Biochemist: The target is a C25 family peptidase C-terminal domain-containing protein from Porphyromonas gingivalis: DTWTVFGDPSLLVRTLVPTEMQVTAPANISASALTFEVACDYNGAIATLSDDGDMVGTAIVKDGKAIIKLNESIADETNLTLTVVGYNKVTVIKDVKVEGTSIADVANDKPYTVAVSGKTITVESPAAGLTIFDMNGRRVATAKNRMVFEAQNGVYAVRIATEGKTYTEKVIVK

The starting design is a 64-residue minibinder: NYIIELLNKIVKISDKIYLKIISYLKNNGYSPYFISMVKHEYRKWRRSLVDTIRELVMIDKLLQ

Modelled complex:
Amino acid sequence: DTWTVFGDPSLLVRTLVPTEMQVTAPANISASALTFEVACDYNGAIATLSDDGDMVGTAIVKDGKAIIKLNESIADETNLTLTVVGYNKVTVIKDVKVEGTSIADVANDKPYTVAVSGKTITVESPAAGLTIFDMNGRRVATAKNRMVFEAQNGVYAVRIATEGKTYTEKVIVK
Amino acid sequence: NYIIELLNKIVKISDKIYLKIISYLKNNGYSPYFISMVKHEYRKWRRSLVDTIRELVMIDKLLQ
């Protein structure tokens, strides 16, 4: 019955039923955080953090992740809402609590890790350019997001260039 | 470092005062637009201060 298919409102409703997204995100964010990472299985979804309807950051899901950049600093104890929307997807809403900051927390809220195990230097920082320099200032390695560098004995400087800020950390390999 | 400790205390005190101001504005019928302006101006100021504290902590580590 071809006319029933074109004129039937219940058929149109069936073709518009939204499907689910799998969204994972921390329940807390540091009061000094520079970014907030959301995992989502629908690339192209838009993840937004808001403070009682007032947007504080947003990002698009790419390769299963949205990295929300925080251009502003959010007061301790603020209750944020994470909203993830996608085309023909059930909207996901999650609570995110801003947790307090001490001097130690500010110093430890680094968007990167640098580890040394034996002669191996491992550097990881999402959405960052990574560079290792030797003690003569020569660039001996460069990578994005993650680097594993086999070093010789010596002193190295690791540069982590994130959006908006560049970090440098001294590493000693023995 | 005493300066870093003082700055961190200033941020903590400022956050408490800010939250009371936001609560007051909400409870006394101020527009969502005005409240949003207050939130954004505070967050910009706060970001500048937190960034300054980060820089001072980094400098302090290098001087150790």

Where does it sit?

Structural biologist: Against an acidic surface that includes target Asp51, Asp54 and the loop from Leu70 to Asp76, and beside target Ile103, Val106 and Ala107. Binder helix 2 supplies Arg43, Arg46, Arg47 and Arg54, while helix 1 contributes Ile4, Asn8, Asp15, Tyr18 and Lys26. All structures and outcomes here are computed predictions, not measurements. Each mutant is built on and compared with the baseline, the best design so far.

Biochemist: What happens with binder serine 36 to histidine, arginine 43 to glutamate and arginine 54 to lysine?

Structural biologist: The mutant badly underperforms in silico, with no reliable placement. Binder Arg43 forms salt bridges with target Asp51, Asp54 and Glu72, so glutamate probably meets repulsion, though the other replacements may contribute.

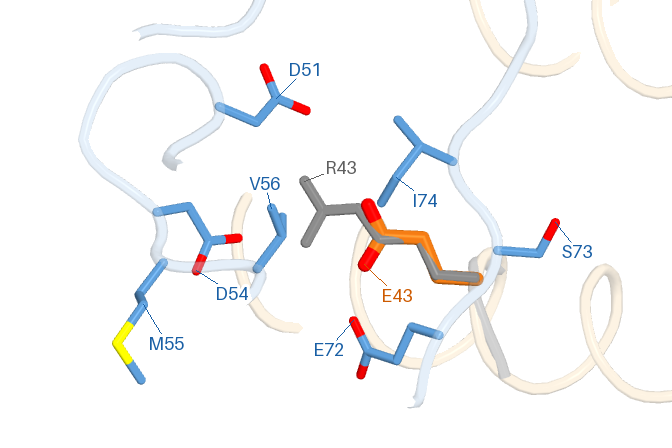
Arginine 43 to glutamate, overlaid on the baseline pose near target Asp51, Asp54 and Glu72, with the old side chain gray, the new orange and target residues blue. Each close-up shows one of several predicted models, with close polar atoms joined by dashes; the discussion ignores those that don't recur across predictions.

Biochemist: And asparagine 8 to isoleucine, arginine 46 to leucine and arginine 47 to tyrosine?

Structural biologist: These are predicted to weaken binding greatly, leaving the pose uncertain. Binder Arg46 hydrogen-bonds to the target backbone at Ala31 and Ile74, and Arg47 at Leu70 and Asn71. Leucine's side chain cannot donate such bonds, and tyrosine is probably a poor substitute.

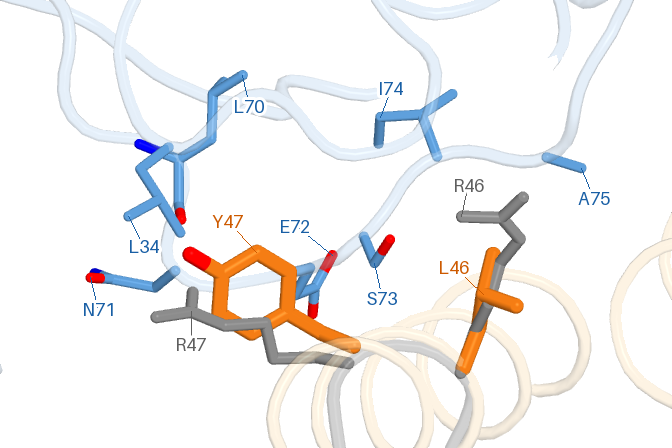
Arginine 46 to leucine and arginine 47 to tyrosine, overlaid beside target Leu70 through Ala75.

Biochemist: What about arginine 43 to asparagine, arginine 47 to glutamine and arginine 54 to isoleucine?

Structural biologist: The modelled interface deteriorates sharply, and no dependable complex emerges. The amides can still hydrogen-bond, but presumably lack the reach and charge that suit the area around target Glu72.

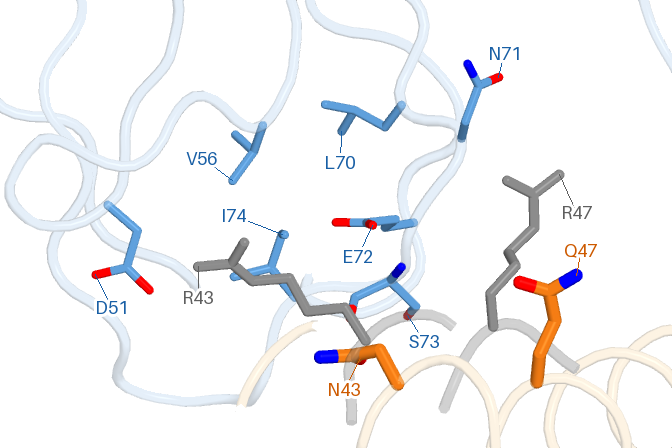
Arginine 43 to asparagine and arginine 47 to glutamine, overlaid near target Asp51 and Glu72.

Biochemist: Lysine 12 to histidine, arginine 46 to glutamate and arginine 54 to tyrosine?

Structural biologist: This underperforms heavily in silico and cannot be placed with confidence. Binder Lys12 only grazes target Thr101, so the likelier losses are the arginines' hydrogen bonds, including the one from binder Arg54 to the backbone of target Ser32.

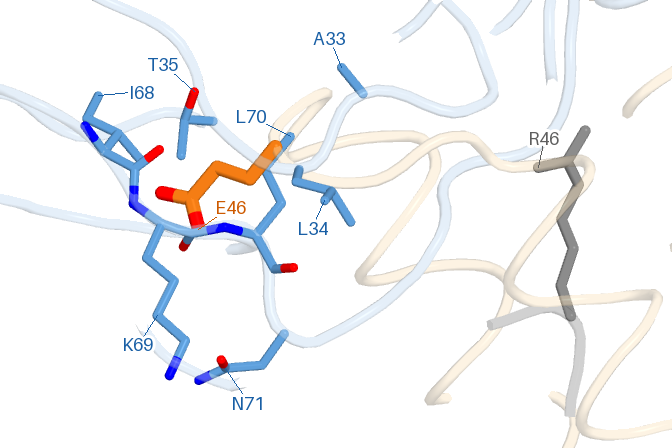
Arginine 46 to glutamate, overlaid with target Leu34, Leu70 and Asn71 drawn.

Biochemist: How about aspartate 15 to tyrosine, valine 50 to isoleucine and isoleucine 53 to phenylalanine?

Structural biologist: Predicted binding is much weaker, with no settled pose. The original residues rest against target Ala75, Ser32 and Val106, respectively. Each replacement adds bulk, so crowding is plausible, as is losing binder Asp15's hydrogen bond to the backbone of target Asp76.

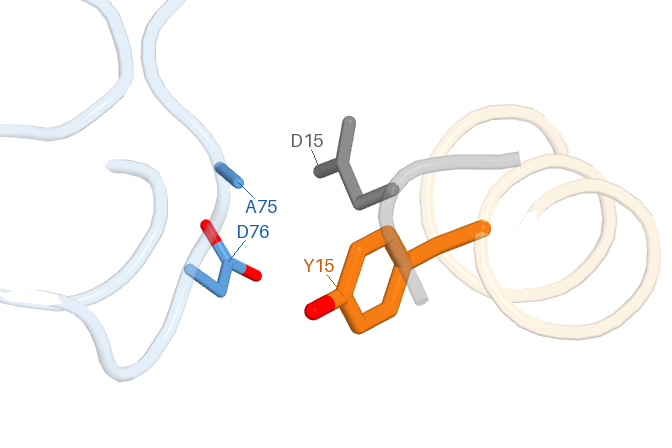
Aspartate 15 to tyrosine beside target Ala75 and Asp76.

Biochemist: And asparagine 8 to leucine, serine 36 to asparagine and histidine 40 to arginine?

Structural biologist: The modelled interface improves, and all three enter the baseline. Binder Leu8 extends its position's packing from target Ile103 to Thr101 and Ser102. Binder Asn36 lies against target Asp54, where serine made a hydrogen bond. Binder Arg40 trades histidine's hydrogen bonds with target Asp54 and Glu72 for a salt bridge to Asp54. Both nonpolar packing and charge pairing may help.

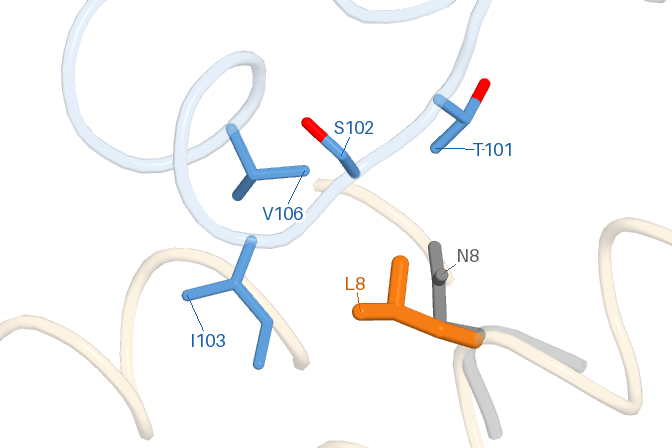
Asparagine 8 to leucine beside target Thr101, Ser102 and Ile103.

Biochemist: Leucine 19 to arginine, lysine 44 to arginine and isoleucine 53 to leucine?

Structural biologist: Predicted binding is essentially unchanged, so the baseline stays. Binder Arg19, on helix 1, gains a hydrogen bond to the backbone of target Asp76, and binder Arg44 a salt bridge to target Glu72. However, binder Leu53 only brushes target Val106, and binder Asp15 sits near the like-charged target Asp76. The effects may cancel.

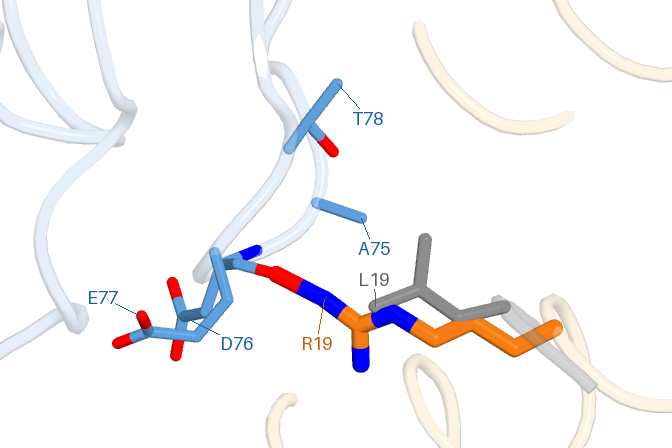
Leucine 19 to arginine beside target Ala75 through Thr78.

Biochemist: What comes of leucine 8 to phenylalanine, lysine 12 to isoleucine and arginine 46 to lysine?

Structural biologist: The mutant falls far behind in silico and lacks a trustworthy pose. Binder Arg46 hydrogen-bonds to target Ala31, Ser73 and Thr101. Lysine keeps the charge but may not span those partners as arginine's forked tip does. Phenylalanine could also crowd target Ile103.

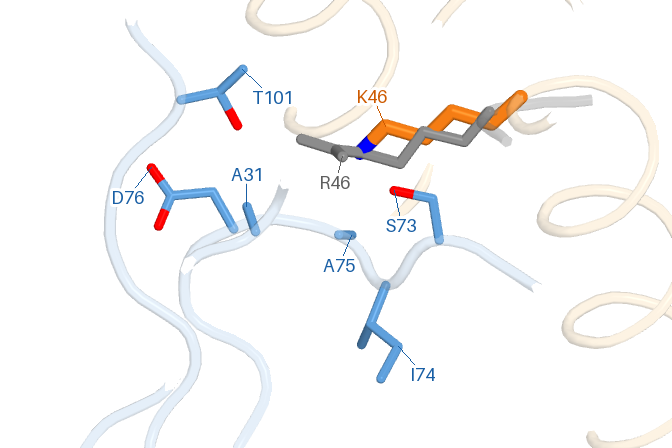
Arginine 46 to lysine, overlaid near target Ala31, Ser73 and Thr101.

Biochemist: Leucine 19 to tyrosine, arginine 40 to glutamine and arginine 47 to alanine?

Structural biologist: The modelled interface deteriorates greatly. Binder Ala47 still touches target Glu72 and Ser73 but loses arginine's hydrogen bonds to the target backbone at Ala33, Leu70 and Glu72. Binder Gln40 offers target Asp54 a hydrogen bond in place of a salt bridge. New bonds from binder Tyr19 to target Asp76 and Thr78 apparently cannot compensate.

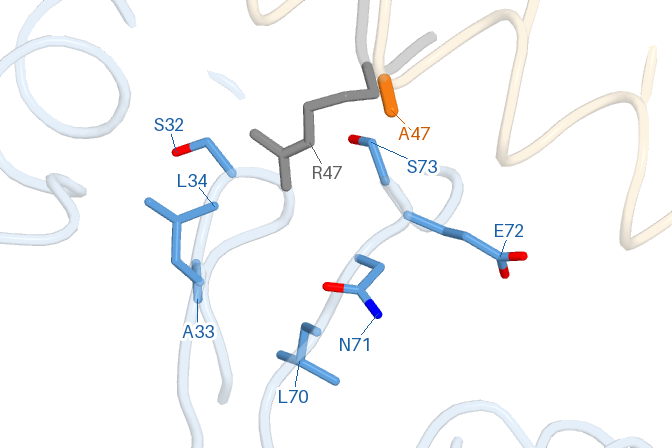
Arginine 47 to alanine near target Ala33, Leu70 and Glu72.

Biochemist: And leucine 8 to valine, lysine 44 to aspartate and arginine 46 to leucine?

Structural biologist: They are predicted to weaken binding severely, and the docking becomes unclear. Binder Lys44 lies against target Glu72, which would probably repel aspartate, while leucine cannot reproduce binder Arg46's hydrogen bonds.

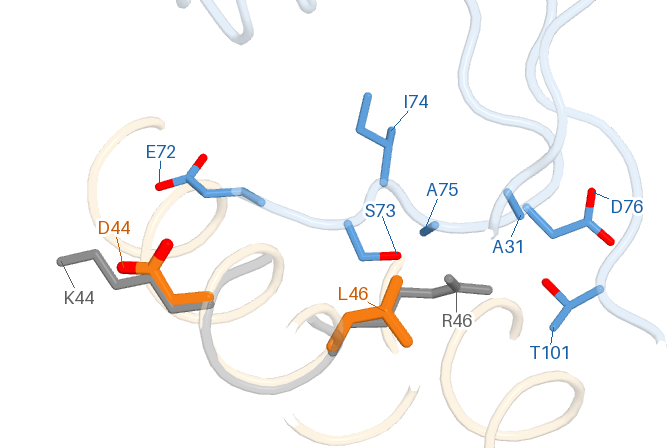
Arginine 46 to leucine and lysine 44 to aspartate, overlaid near target Glu72 through Asp76.

Biochemist: Leucine 19 to arginine, isoleucine 53 to leucine and methionine 58 to glutamate?

Structural biologist: This outperforms the baseline in silico and takes its place. Binder Arg19 again bonds to the backbone of target Asp76, and binder Leu53 again skims target Val106. The earlier mutant with that pair also had Arg44, so either adding Glu58 or keeping Lys44 seems to help. The contacts don't explain it: binder Met58 hardly reaches target Lys110 and Tyr112, and Glu58 finds no consistent partner here.

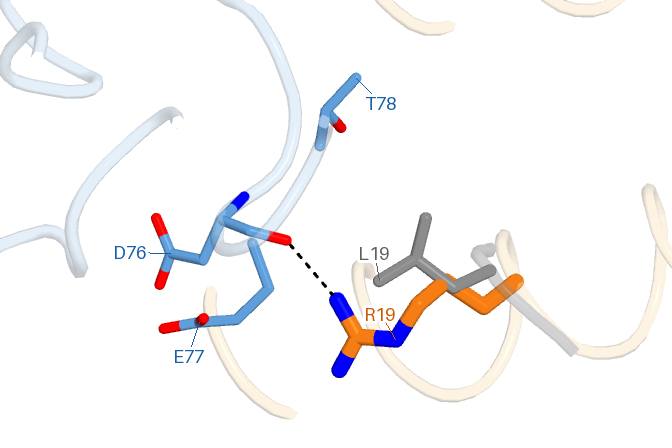
Leucine 19 to arginine beside target Asp76, Glu77 and Thr78.

Biochemist: What about tyrosine 18 to arginine, glutamate 55 to aspartate and valine 57 to alanine?

Structural biologist: Predicted binding drops steeply, without a convincing pose. Binder Tyr18 covers target Ala75 and binder Val57 meets target Ala107, so lost nonpolar packing is a reasonable guess. Binder Glu55 has only marginal contact with target Lys165.

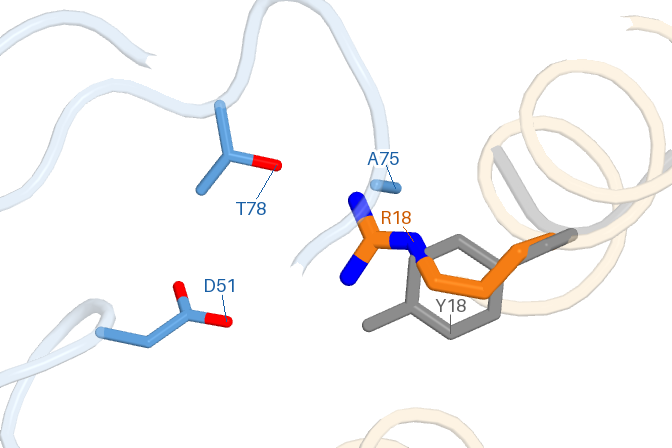
Tyrosine 18 to arginine, overlaid near target Asp51, Ala75 and Thr78.

Biochemist: Tyrosine 42 to histidine, serine 48 to isoleucine and valine 50 to isoleucine?

Structural biologist: These helix 2 replacements are predicted to strengthen binding and join the baseline. The contacts offer little explanation. Binder Ile50 meets target Ser32 as valine did, binder His42 still just grazes target Ala75, and position 48 has no lasting contact. Salt bridges from binder Lys39 and Arg43 to target Asp51 even disappear.

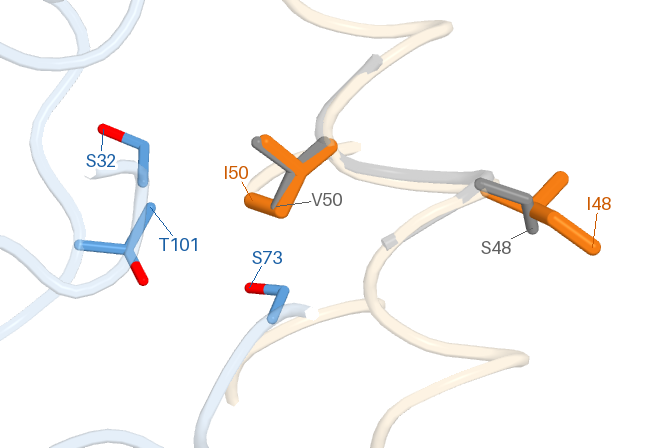
Valine 50 to isoleucine and serine 48 to isoleucine, with target Ser32, Ser73 and Thr101.

Biochemist: And isoleucine 4 to leucine, asparagine 36 to threonine and arginine 47 to leucine?

Structural biologist: The mutant underperforms by a wide margin in silico, its placement unresolved. Losing binder Arg47's bonds to the target backbone at Leu70 and Asn71 is a likely cause, though packing against target Ile103 and Asp54 could also suffer.

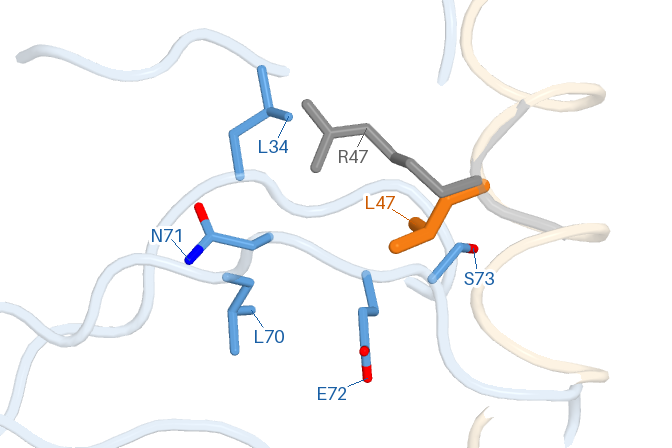
Arginine 47 to leucine, overlaid beside target Leu70 through Ser73.

Biochemist: Leucine 8 to valine, arginine 19 to tyrosine and arginine 46 to tryptophan?

Structural biologist: The modelled interface deteriorates drastically, leaving no credible arrangement. In this baseline, binder Arg46 hydrogen-bonds to target Ser73, Ile74 and Thr101 and pairs with target Asp76. Rigid, uncharged tryptophan is unlikely to maintain that network.

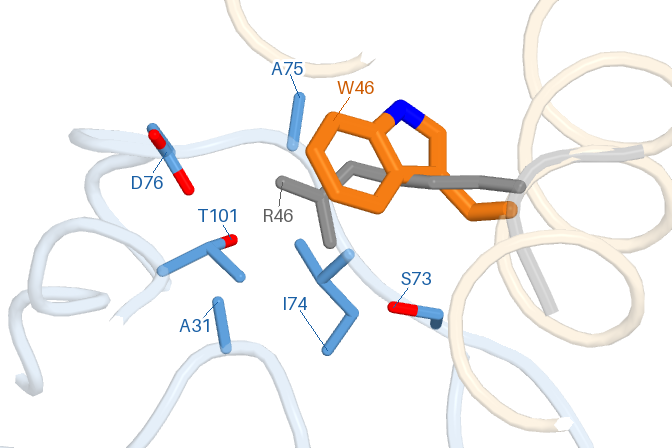
Arginine 46 to tryptophan, overlaid near target Ser73, Asp76 and Thr101.

Biochemist: How about leucine 8 to asparagine, arginine 43 to serine and arginine 47 to serine?

Structural biologist: Binding is predicted to be far weaker, and the pose is doubtful. Both arginines lie along target Glu72 and Ser73, and serine is probably too short to replace their packing or polar contacts. Position 8 also gives up its nonpolar side chain.

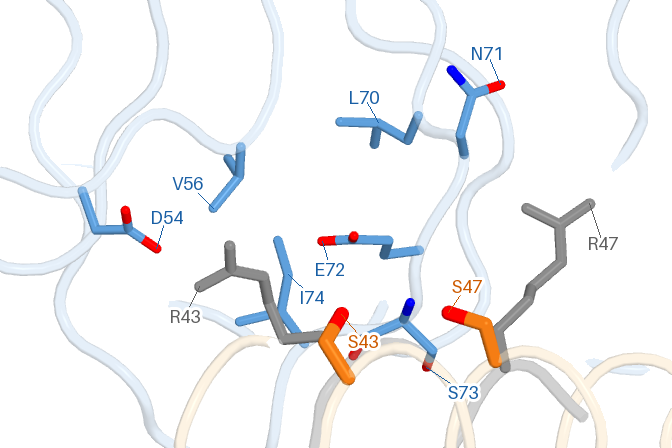
Arginine 43 to serine and arginine 47 to serine, overlaid near target Asp54, Glu72 and Ser73.

Biochemist: Leucine 8 to isoleucine, lysine 26 to histidine and arginine 54 to phenylalanine?

Structural biologist: This badly underperforms in silico, with no firm placement. Binder Lys26 forms a salt bridge with target Asp52, and binder Arg54 bonds to the target backbone at Ser32 and Val106. Mostly neutral histidine and nonpolar phenylalanine would probably forfeit these links.

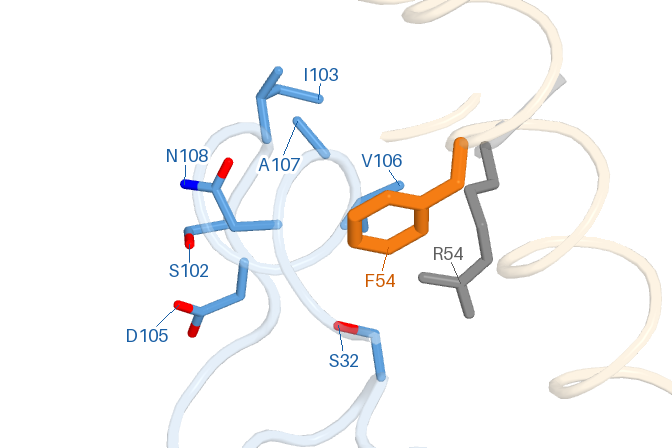
Arginine 54 to phenylalanine, overlaid near target Ser32 and Val106.

Biochemist: And arginine 40 to histidine, histidine 42 to tyrosine and isoleucine 48 to serine?

Structural biologist: The modelled interface deteriorates with these reversions. Binder His40 hydrogen-bonds to target Asp54 and Glu72 but lacks arginine's salt bridge, and binder Glu58 loses one that the baseline makes with target Lys165. Contacts at positions 42 and 48 stay negligible, which suggests that charge at 40 matters without isolating it.

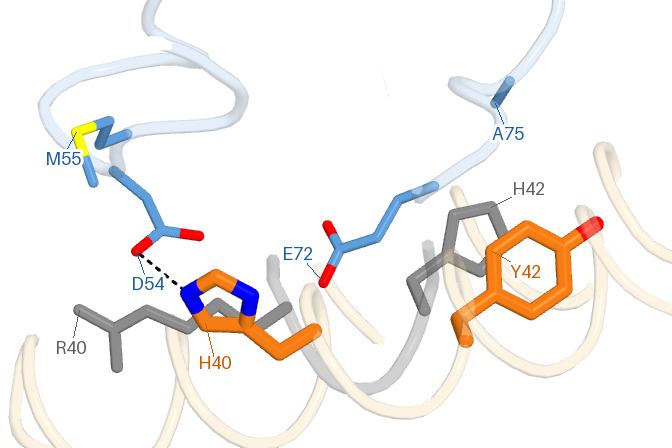
Arginine 40 to histidine and histidine 42 to tyrosine, near target Asp54, Glu72 and Ala75.

Biochemist: Lysine 12 to glutamine, arginine 43 to lysine and lysine 61 to tryptophan?

Structural biologist: Predicted binding weakens greatly, and no clear pose remains. Lysine may not bridge target Asp54 and Glu72 as binder Arg43 does. Binder Lys12 also pairs with target Asp76 in this baseline, a salt bridge glutamine cannot make, whereas binder Lys61 scarcely meets the target.

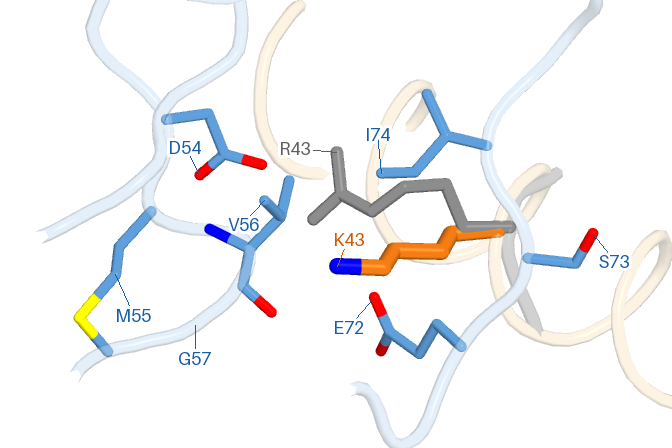
Arginine 43 to lysine, overlaid near target Asp54, Val56 and Glu72.

Biochemist: Which design is best overall?

Structural biologist: The one carrying Leu8, Arg19, Asn36, Arg40, His42, Ile48, Ile50, Leu53 and Glu58, which far outperforms the start in silico and has a confidently modelled interface: NYIIELLLKIVKISDKIYRKIISYLKNNGYSPYFINMVKREHRKWRRILIDTLRELVEIDKLLQ

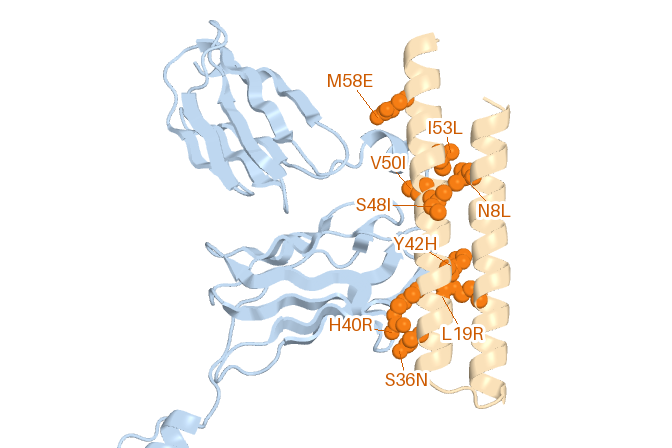
The final complex, with the target pale blue, the binder pale orange and side chains that differ from the start as orange spheres.

Biochemist: So what does this target want from a binder?

Structural biologist: The predictions favor arginines along helix 2. Binder Arg40 and Arg43 pair with target Asp54, and Arg43 also with target Glu72, while binder Arg46, Arg47 and Arg54 hydrogen-bond to the target's backbone. Around them, binder Lys12 and Arg19 engage target Asp76, binder Lys26 meets target Asp52, and binder Glu58 meets target Lys165.

They also favor nonpolar packing: binder Ile4, Leu8, Leu53 and Val57 against the target's Ile103 to Ala107 stretch, binder Tyr18 on target Ala75, and binder Ile50 on target Ser32.

They argue against acidic residues facing target Asp54 or Glu72, and against replacing the arginines at 43, 46, 47 or 54, since every mutant that does so fares far worse, even with lysine. Because replacements come in groups, that overall pattern is better supported than any single residue's contribution.